Fitting a helical minibinder to TolB

This site on the bacterial protein TolB mixes prolines, tryptophans and branched hydrocarbon side chains with charged groups and the polar backbone of several loops. The chemical problem is to cover the nonpolar parts without taking water from polar groups and leaving them unpartnered. All structures and binding outcomes here are computed, and none is measured.

Target sequence: MIDTSPRWNPKTGKQLAFISDRTGSPQVYIMDDDGTNVQRVLNEGGQADSPAWSPDGQFIAYTWRPAGASSSDVYIMDIATKQILQLTRGNGSNEAPAWAPDSRHITFQSNRTGRWEVWIMNIDGSSEIQVSKGGGRSPSWSK

Starting binder, 92 residues: QRLRSAYSEEDREAIEEAFEAFEEAALEVIENPDASDEAFAEFFDSNVELFMVLFDVLENNENFDEEFFLEKLDALIEYSDEGFRAWRRRRQ

Computed backbone of the complex, before any changes:
Amino acid sequence: MIDTSPRWNPKTGKQLAFISDRTGSPQVYIMDDDGTNVQRVLNEGGQADSPAWSPDGQFIAYTWRPAGASSSDVYIMDIATKQILQLTRGNGSNEAPAWAPDSRHITFQSNRTGRWEVWIMNIDGSSEIQVSKGGGRSPSWSK
Amino acid sequence: QRLRSAYSEEDREAIEEAFEAFEEAALEVIENPDASDEAFAEFFDSNVELFMVLFDVLENNENFDEEFFLEKLDALIEYSDEGFRAWRRRRQ
């Protein structure tokens, strides 16, 4: 029952994603709107948070930090296949994904430059472009 | 000085024009519980169009006005979330 504000699948309105620490650390879960079919997104240790549905409802993005690691990376899961793709691979900590309206770009926060900045990348993790250069986070992307 | 399309008045105007269209479409669906299918189509289309304008400026300019850009991006995200919530309510 330990949950943050749930995130609803914007396409269907029939699924929600939430964070729970029921297994000893924060993890991302998905369930149907009637509370059934609860599934843990990642069956690995560590901490997962910051779930975000793609606007087309096909993917969920999230942040994961492996157990014992000092940094996090951004991942997505394909809802239909349950296949997981790692989108960022080091270069500081990469967190708090958010989807562009086209369901083909993801913004995220990274401290790879020595301070937190906003970045954007393609859905396959390619073409990372720094958006902010003044340091800090957009007010809409609080952690 | 112009090889990478330095941030220009044209780029700012393009962002402002796309943003005005998106904001108008978004407010229509957010504030009108009886918004039509056409209003939502306009919201979805303008949502993507504004993102594409912002992304084009980002790809082609290293000297854009960061504060202005981030303000519009934040508003895009906030209006998008509110508009999709309105879409869900309509479907209920």
């Amino acid at each position: 029952m330990i949950d943050t504000s749930p995130r609803w699948n914007p396409k269907t309105g029939k699924q929600l994603a939430f964070i729970s620490d029921r297994t000893g650390s924060p993890q991302v879960y998905i369930m149907d709107d009637d509370g059934t079919n609860v599934q843990r997104v990642l069956n690995e240790g560590g901490q997962a948070d910051s779930p975000a549905w793609s606007p087309d409802g096909q993917f969920i993005a999230y942040t994961w930090r492996p157990a014992g690691a000092s940094s996090s990376d951004v991942y997505i899961m394909d809802i239909a296949t349950k296949q997981i793709l790692q989108l960022t691979r080091g270069n500081g900590s990469n967190e708090a994904p958010a989807w562009a309206p086209d369901s083909r770009h993801i913004t995220f926060q990274s401290n790879r430059t020595g301070r937190w900045e906003v970045w954007i990348m393609n859905i396959d993790g390619s073409s990372e472009i720094q958006v902010s250069k003044g340091g800090g986070r957009s007010p809409s992307w609080s952690k | 000085q112009r090889l990478r399309s330095a941030y220009s008045e044209e780029d700012r105007e393009a962002i402002e024009e796309a943003f005005e269209a998106f904001e108008e479409a978004a407010l229509e669906v957010i504030e009108n519980p009886d918004a039509s299918d056409e209003a939502f189509a306009e919201f979805f289309d303008s949502n993507v169009e504004l993102f594409m304008v912002l992304f084009d400026v980002l790809e082609n300019n290293e000297n854009f006005d960061e504060e202005f850009f981030l303000e519009k991006l934040d508003a895009l995200i906030e209006y998008s979330d509110e508009g999709f919530r309105a879409w869900r309510r309509r479907r209920q």

The binder meets TolB with its second and third helices. Substitutions are always in the binder, and each mutant is built on and compared with the baseline, the best design so far.

1. Does the F55K mutant bind more tightly than the starting design? No, it is predicted to bind less tightly. F55, in helix 2, rests against TolB's H105, I120 and I129, and with lysine there is no reliably modelled complex. A charge probably suits this largely nonpolar patch poorly. F55 stays.

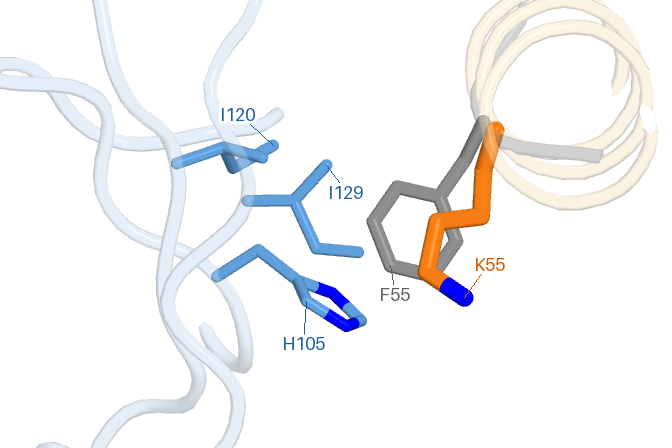
F55K laid onto the earlier pose, with the old side chain gray, the new one orange and TolB's H105, I120 and I129 blue. Throughout, dashed lines are the polar contacts of just the one model drawn; a bond that most other predictions lack is treated as absent in the text.

2. How does F69I compare with the baseline? It probably matches it in predicted binding and is not kept. F69, in helix 3, touches TolB's V131, whereas isoleucine makes no lasting contact. Binder L58 loses TolB's I129, but binder E66 also leaves the like charge of TolB's E117, so the effects may cancel.

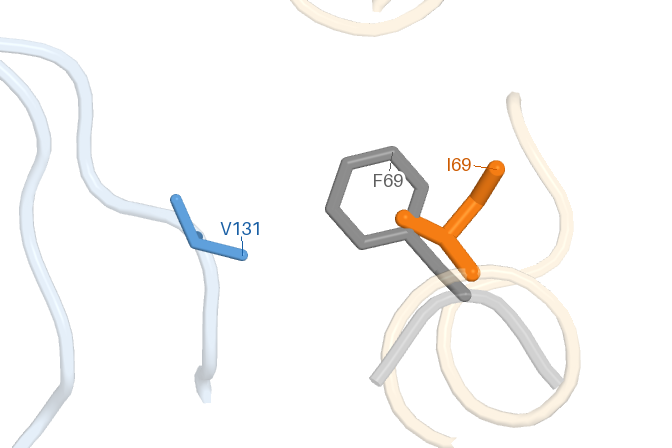
F69I beside TolB's V131.

3. Does L58A/E59M/E66M hurt binding? Yes, predicted binding suffers. In helix 2 of the baseline, L58 covers TolB's I129 and V131, and E59 grazes that same I129. Binder E66 hydrogen-bonds to the backbone of TolB's K133 and G134. Alanine offers less surface and methionine cannot replace those bonds, but the mutant's placement is uncertain and no single cause is isolated.

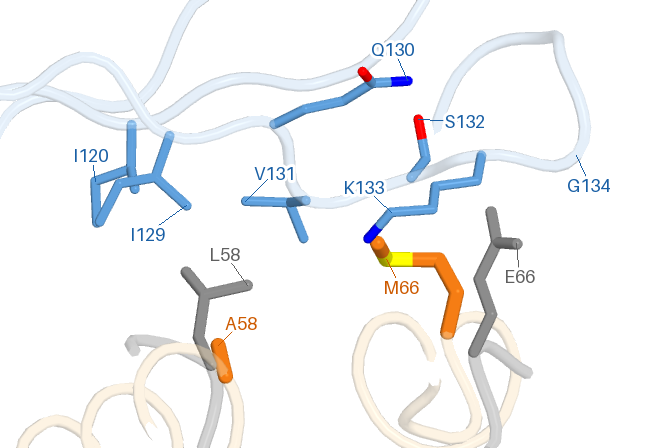
E66M and L58A laid onto the earlier pose, near TolB's I129, V131, K133 and G134.

4. What is the effect of N47F/L73G/I77F? Negative, by prediction. N47, in helix 2, meets TolB's P101, while L73 and I77, in helix 3, lie against TolB's W141. The mutant finds no dependable pose. Glycine may loosen the helix, or the new rings may crowd the interface.

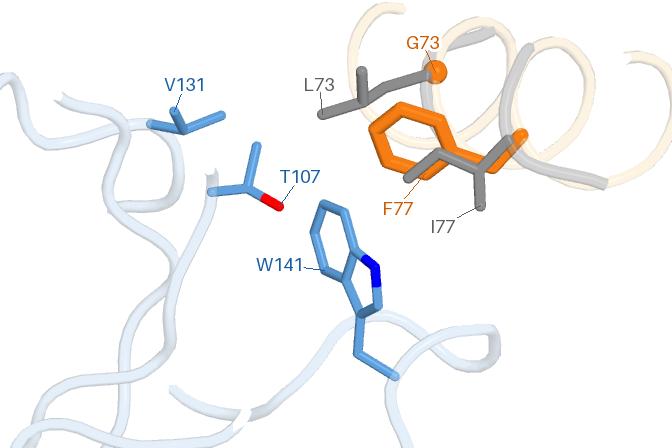
I77F and L73G laid onto the earlier pose, near TolB's T107, V131 and W141.

5. What is the verdict on L58H/E66D/R88K? Unfavourable, with weaker computed binding and no clear docking arrangement. Histidine brings polarity to TolB's I129 and V131, aspartate shortens the reach to the target backbone, and lysine replaces the helix 3 arginine lying on TolB's W8. Any of these could contribute.

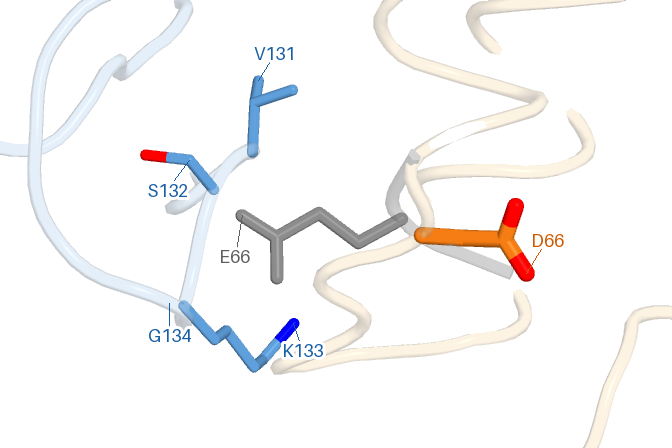
E66D laid onto the earlier pose, near TolB's S132, K133 and G134.

6. Is F55I/E59Q/L76M a weaker or stronger partner? Weaker, the prediction suggests, so the starting design remains the baseline. The mutant gives up the ring beside TolB's H105, I120 and I129, neutralizes a marginal glutamate and alters a helix 3 contact with TolB's P101. It cannot be placed with confidence. Losing F55 is a plausible cause, though unproven.

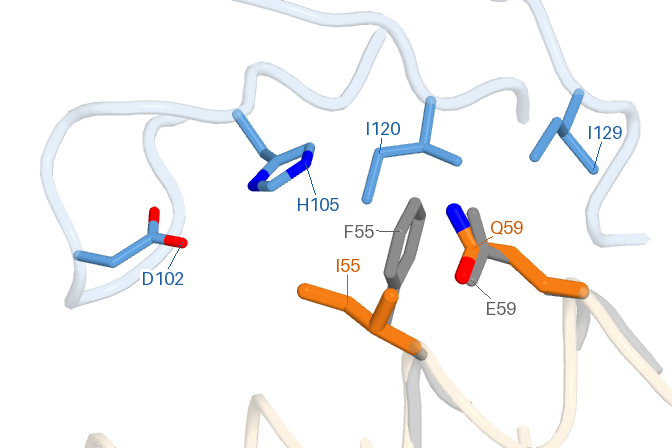
F55I and E59Q laid onto the earlier pose, near TolB's H105, I120 and I129.

7. Does I77R bind more tightly than the baseline? Yes, far more tightly in the prediction, and it becomes the baseline. Both side chains lie against TolB's W141, so the contacts alone do not explain the gain. Arginine's flat, positive end can interact favourably with a tryptophan ring, which is one possibility.

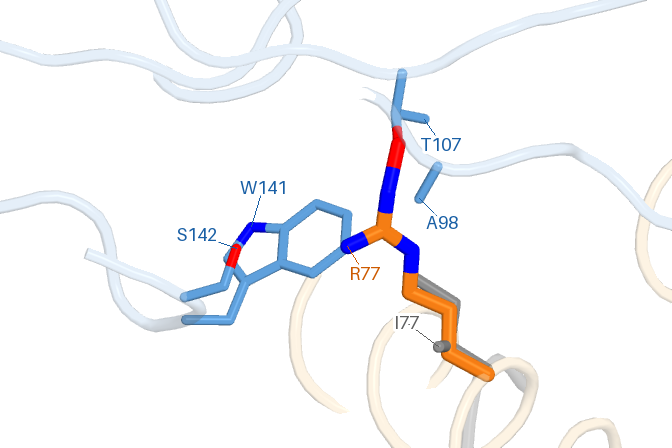
I77R with TolB's A98, T107, W141 and S142.

8. How does N47A fare against this baseline? It probably outperforms it in computed binding and is carried forward. Alanine keeps asparagine's contact with TolB's P101. A methyl group may suit the nonpolar proline ring better than an amide does, and alanine also favours a helix.

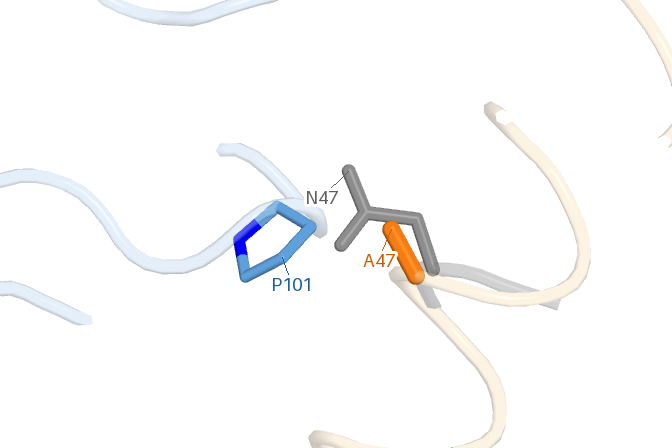
N47A beside TolB's P101.

9. Does F51L harm binding? Yes, predicted binding suffers greatly. F51, in helix 2, nestles among TolB's A100, P101, D102, H105 and I120, and the leucine mutant has no trustworthy pose. Hydrophobicity alone seems insufficient: spanning this loop and the neighbouring strands probably takes the broad ring.

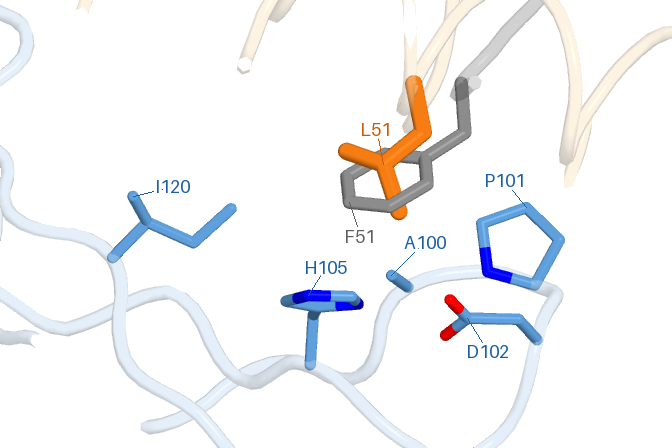
F51L among TolB's A100, P101, D102, H105 and I120.

10. What is the effect of L70N? Strongly negative, as modelled. L70, in helix 3, touches TolB's S132, while asparagine holds no steady contact. Binder E66 and F69 also stop packing against TolB's S132 and V131, although binder R91 gains a hydrogen bond to the backbone of TolB's T12. Leucine may seat this end of the helix.

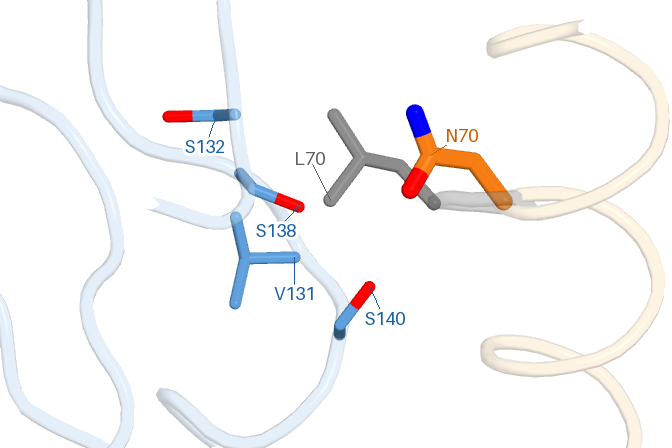
L70N with TolB's V131, S132, S138 and S140.

11. What is the verdict on R88K alone? Unfavourable, with weaker predicted binding. Arginine reaches TolB's W8 and G13, whereas lysine retains only the tryptophan. Since the charge is unchanged, arginine's length or flat shape probably matters.

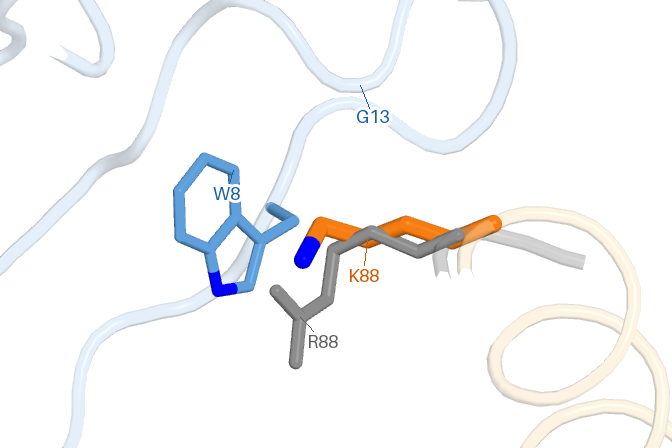
R88K beside TolB's W8 and G13.

12. Is A47I/F64W/L76V a weaker or stronger partner? Much weaker, it appears from the model. I47 adds TolB's D102 to its P101 contact, and V76 stays on that proline. In the binder's loop, F64 only brushes TolB's V131, while W64 meets TolB's Q130, V131 and K133. However, binder V48 trades TolB's P101 and D102 for R104, and binder F51 loses TolB's H105. Helix 2 seems displaced, perhaps by the bulkier I47.

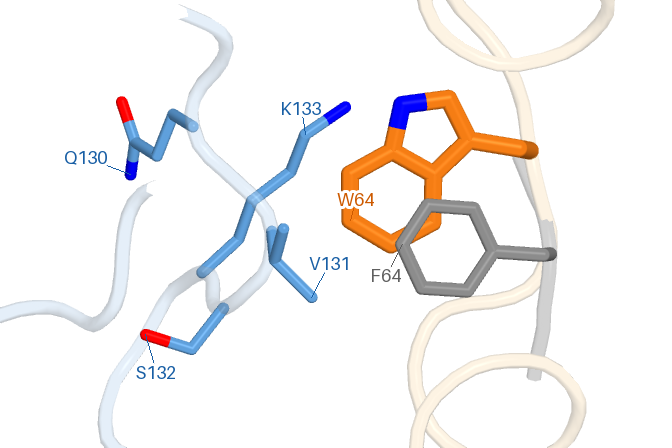
F64W with TolB's Q130, V131, S132 and K133.

13. Does L76E bind more tightly than the baseline? No, it is expected to bind about as tightly, and L76 stays. Both residues touch TolB's P101. Glutamate's methylene groups may supply that contact while its charge remains in water.

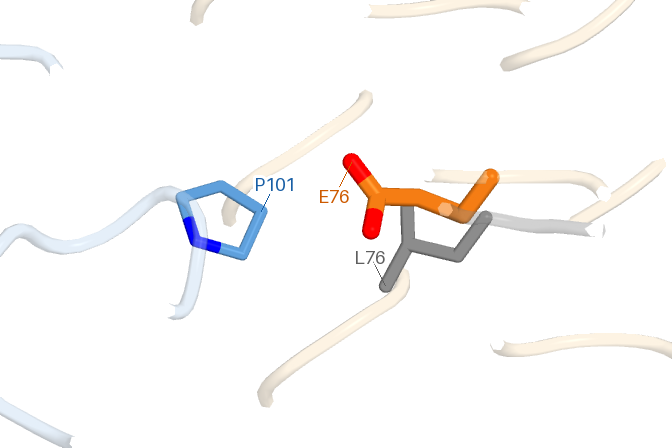
L76E beside TolB's P101.

14. How does F64M/D74T/R88M measure up? It probably underperforms the baseline in predicted binding. M64 still only skims TolB's V131, and T74, in helix 3, is marginal near TolB's S140, as aspartate is. M88 keeps TolB's W8 and G13 and adds P10, while binder R91 gains a hydrogen bond to the backbone of TolB's K11. These contacts leave the decline unexplained, though losing R88 echoes mutant 11.

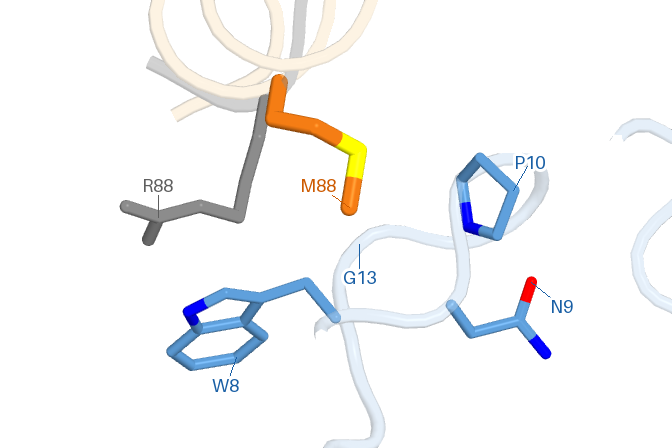
R88M with TolB's W8, N9, P10 and G13.

15. Does F64W/F69I/D74F hurt binding? No, it is predicted to help, and all three enter the baseline. W64 now packs against TolB's V131 and hydrogen-bonds to its backbone, while I69 largely withdraws from that valine. F74 covers TolB's S138 and S140, where aspartate makes little contact. Either new ring could help, though neither is tested alone.

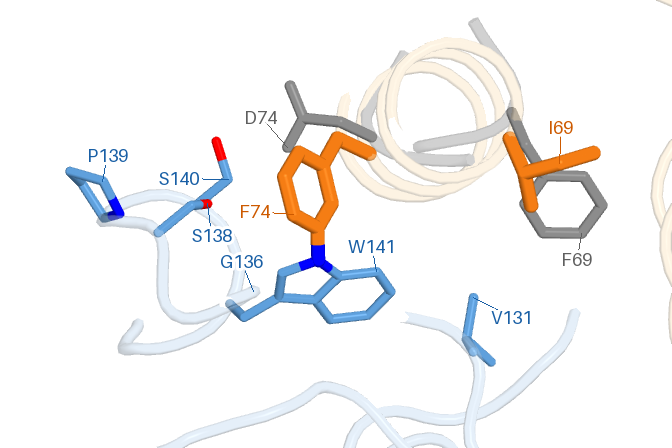
D74F and F69I with TolB's V131, S138, S140 and W141.

16. What does L58M do to binding? Negative is the prediction. Methionine touches TolB's V131 as leucine does, but binder W64 loses both its packing and its hydrogen bond there. The longer side chain may disturb the tryptophan's fit.

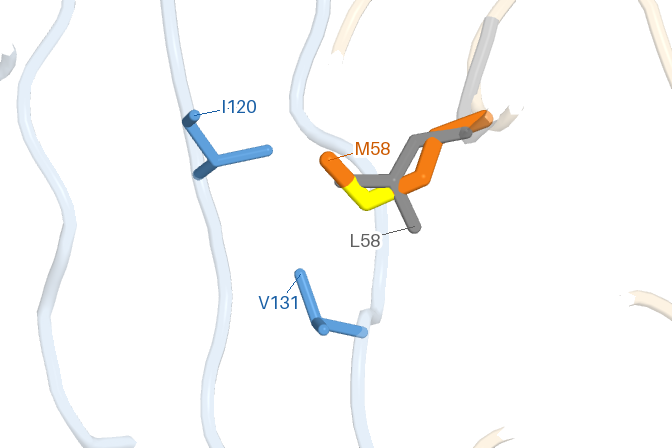
L58M beside TolB's I120 and V131.

17. What is the verdict on E66N/L73G/E78F? Very unfavourable, with much weaker computed binding. N66 keeps the hydrogen bond to TolB's K133 but loses the one to G134. G73 exchanges side-chain packing on TolB's W141 for a backbone hydrogen bond. F78, in helix 3, forfeits a salt bridge with TolB's K143 and finds no steady partner. The three losses cannot be weighed separately.

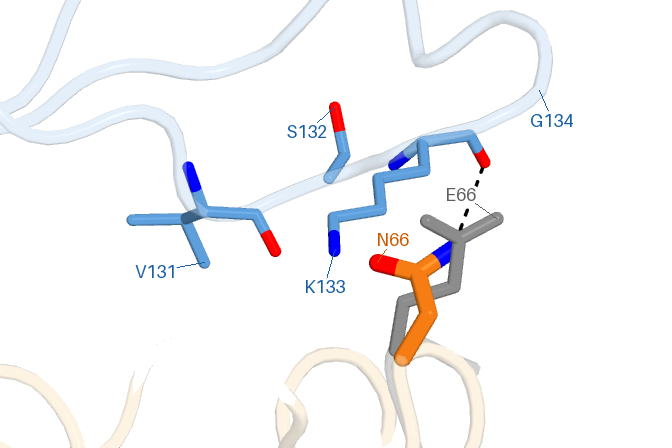
E66N with TolB's V131, S132, K133 and G134.

18. Is N63D/F84Y/R85E a weaker or stronger partner? Stronger, according to the model, and it becomes the baseline. Y84, in helix 3, keeps phenylalanine's contact with TolB's P10 but loses P55, and binder F74 loses TolB's S140. Loop position 63 and helix position 85 have no stable target contact before or after. The contacts do not explain the gain, though the more negative charge might contribute.

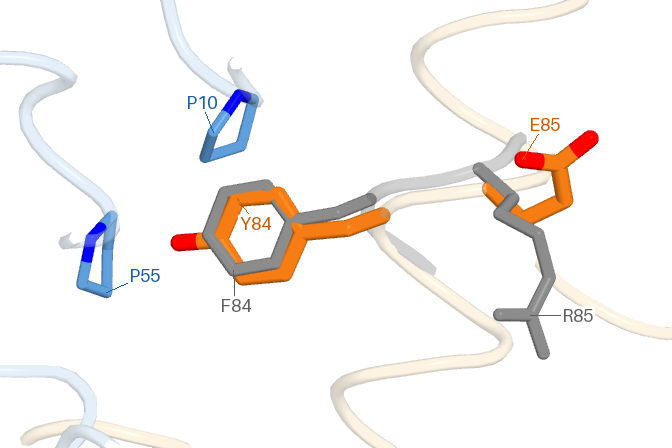
F84Y and R85E with TolB's P10 and P55.

19. Does S5G/E42A/R91L bind more tightly than the baseline? No, about as tightly by prediction, so it is not kept. Binder positions 5 and 42 make no lasting contact in either form. In helix 3, R91 hydrogen-bonds to the backbone of TolB's P10 and K11, whereas leucine leans on TolB's T12. Binder Y84 also picks up TolB's P55, so packing may offset the lost bonds.

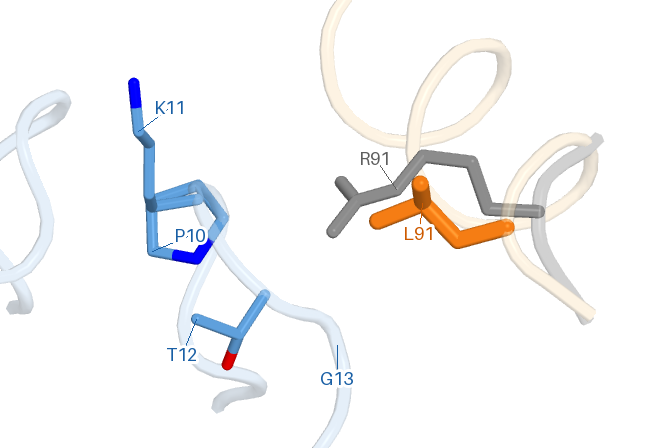
R91L with TolB's P10, K11, T12 and G13.

The best design is mutant 18, carrying N47A/N63D/F64W/F69I/D74F/I77R/F84Y/R85E. It is predicted to bind far better than the start, with a confidently modelled interface.

Final sequence: QRLRSAYSEEDREAIEEAFEAFEEAALEVIENPDASDEAFAEFFDSAVELFMVLFDVLENNEDWDEEFILEKLFALREYSDEGYEAWRRRRQ

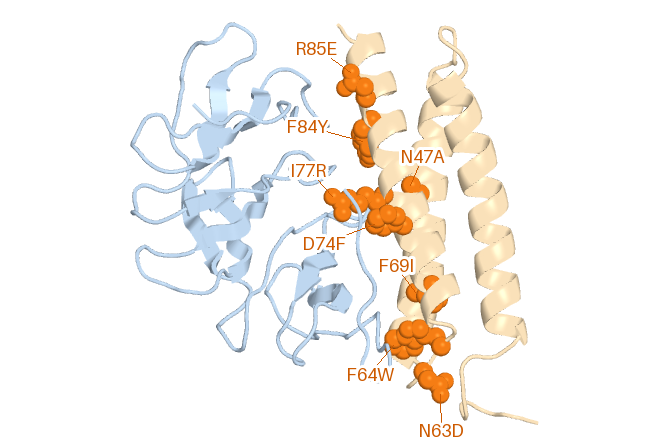
The final complex, with TolB pale blue, the binder pale orange and side chains that differ from the start as orange spheres.

The predictions favour a nonpolar face on helix 2: small A47 against TolB's P101, aromatic F51 and F55 over TolB's H105 and I120, and L58 beside TolB's V131. Nearby, they favour W64 and E66 bonding to the target backbone, although both are varied only alongside other substitutions.

On helix 3, they favour L70 and arginines at 77 and 88. R77 brings a large predicted gain, yet has no steady contact in the final model, where binder L70 and F74 cover TolB's W141. F74 and N63D/F84Y/R85E are supported only within their combinations, while positions 69, 76 and 91 tolerate some change.

The predictions argue against leucine at 51, lysine at 55 or 88, methionine at 58 and asparagine at 70, and less directly against glycine at 73. Even conservative substitutions can weaken predicted binding here, so side-chain shape appears to matter alongside charge and polarity.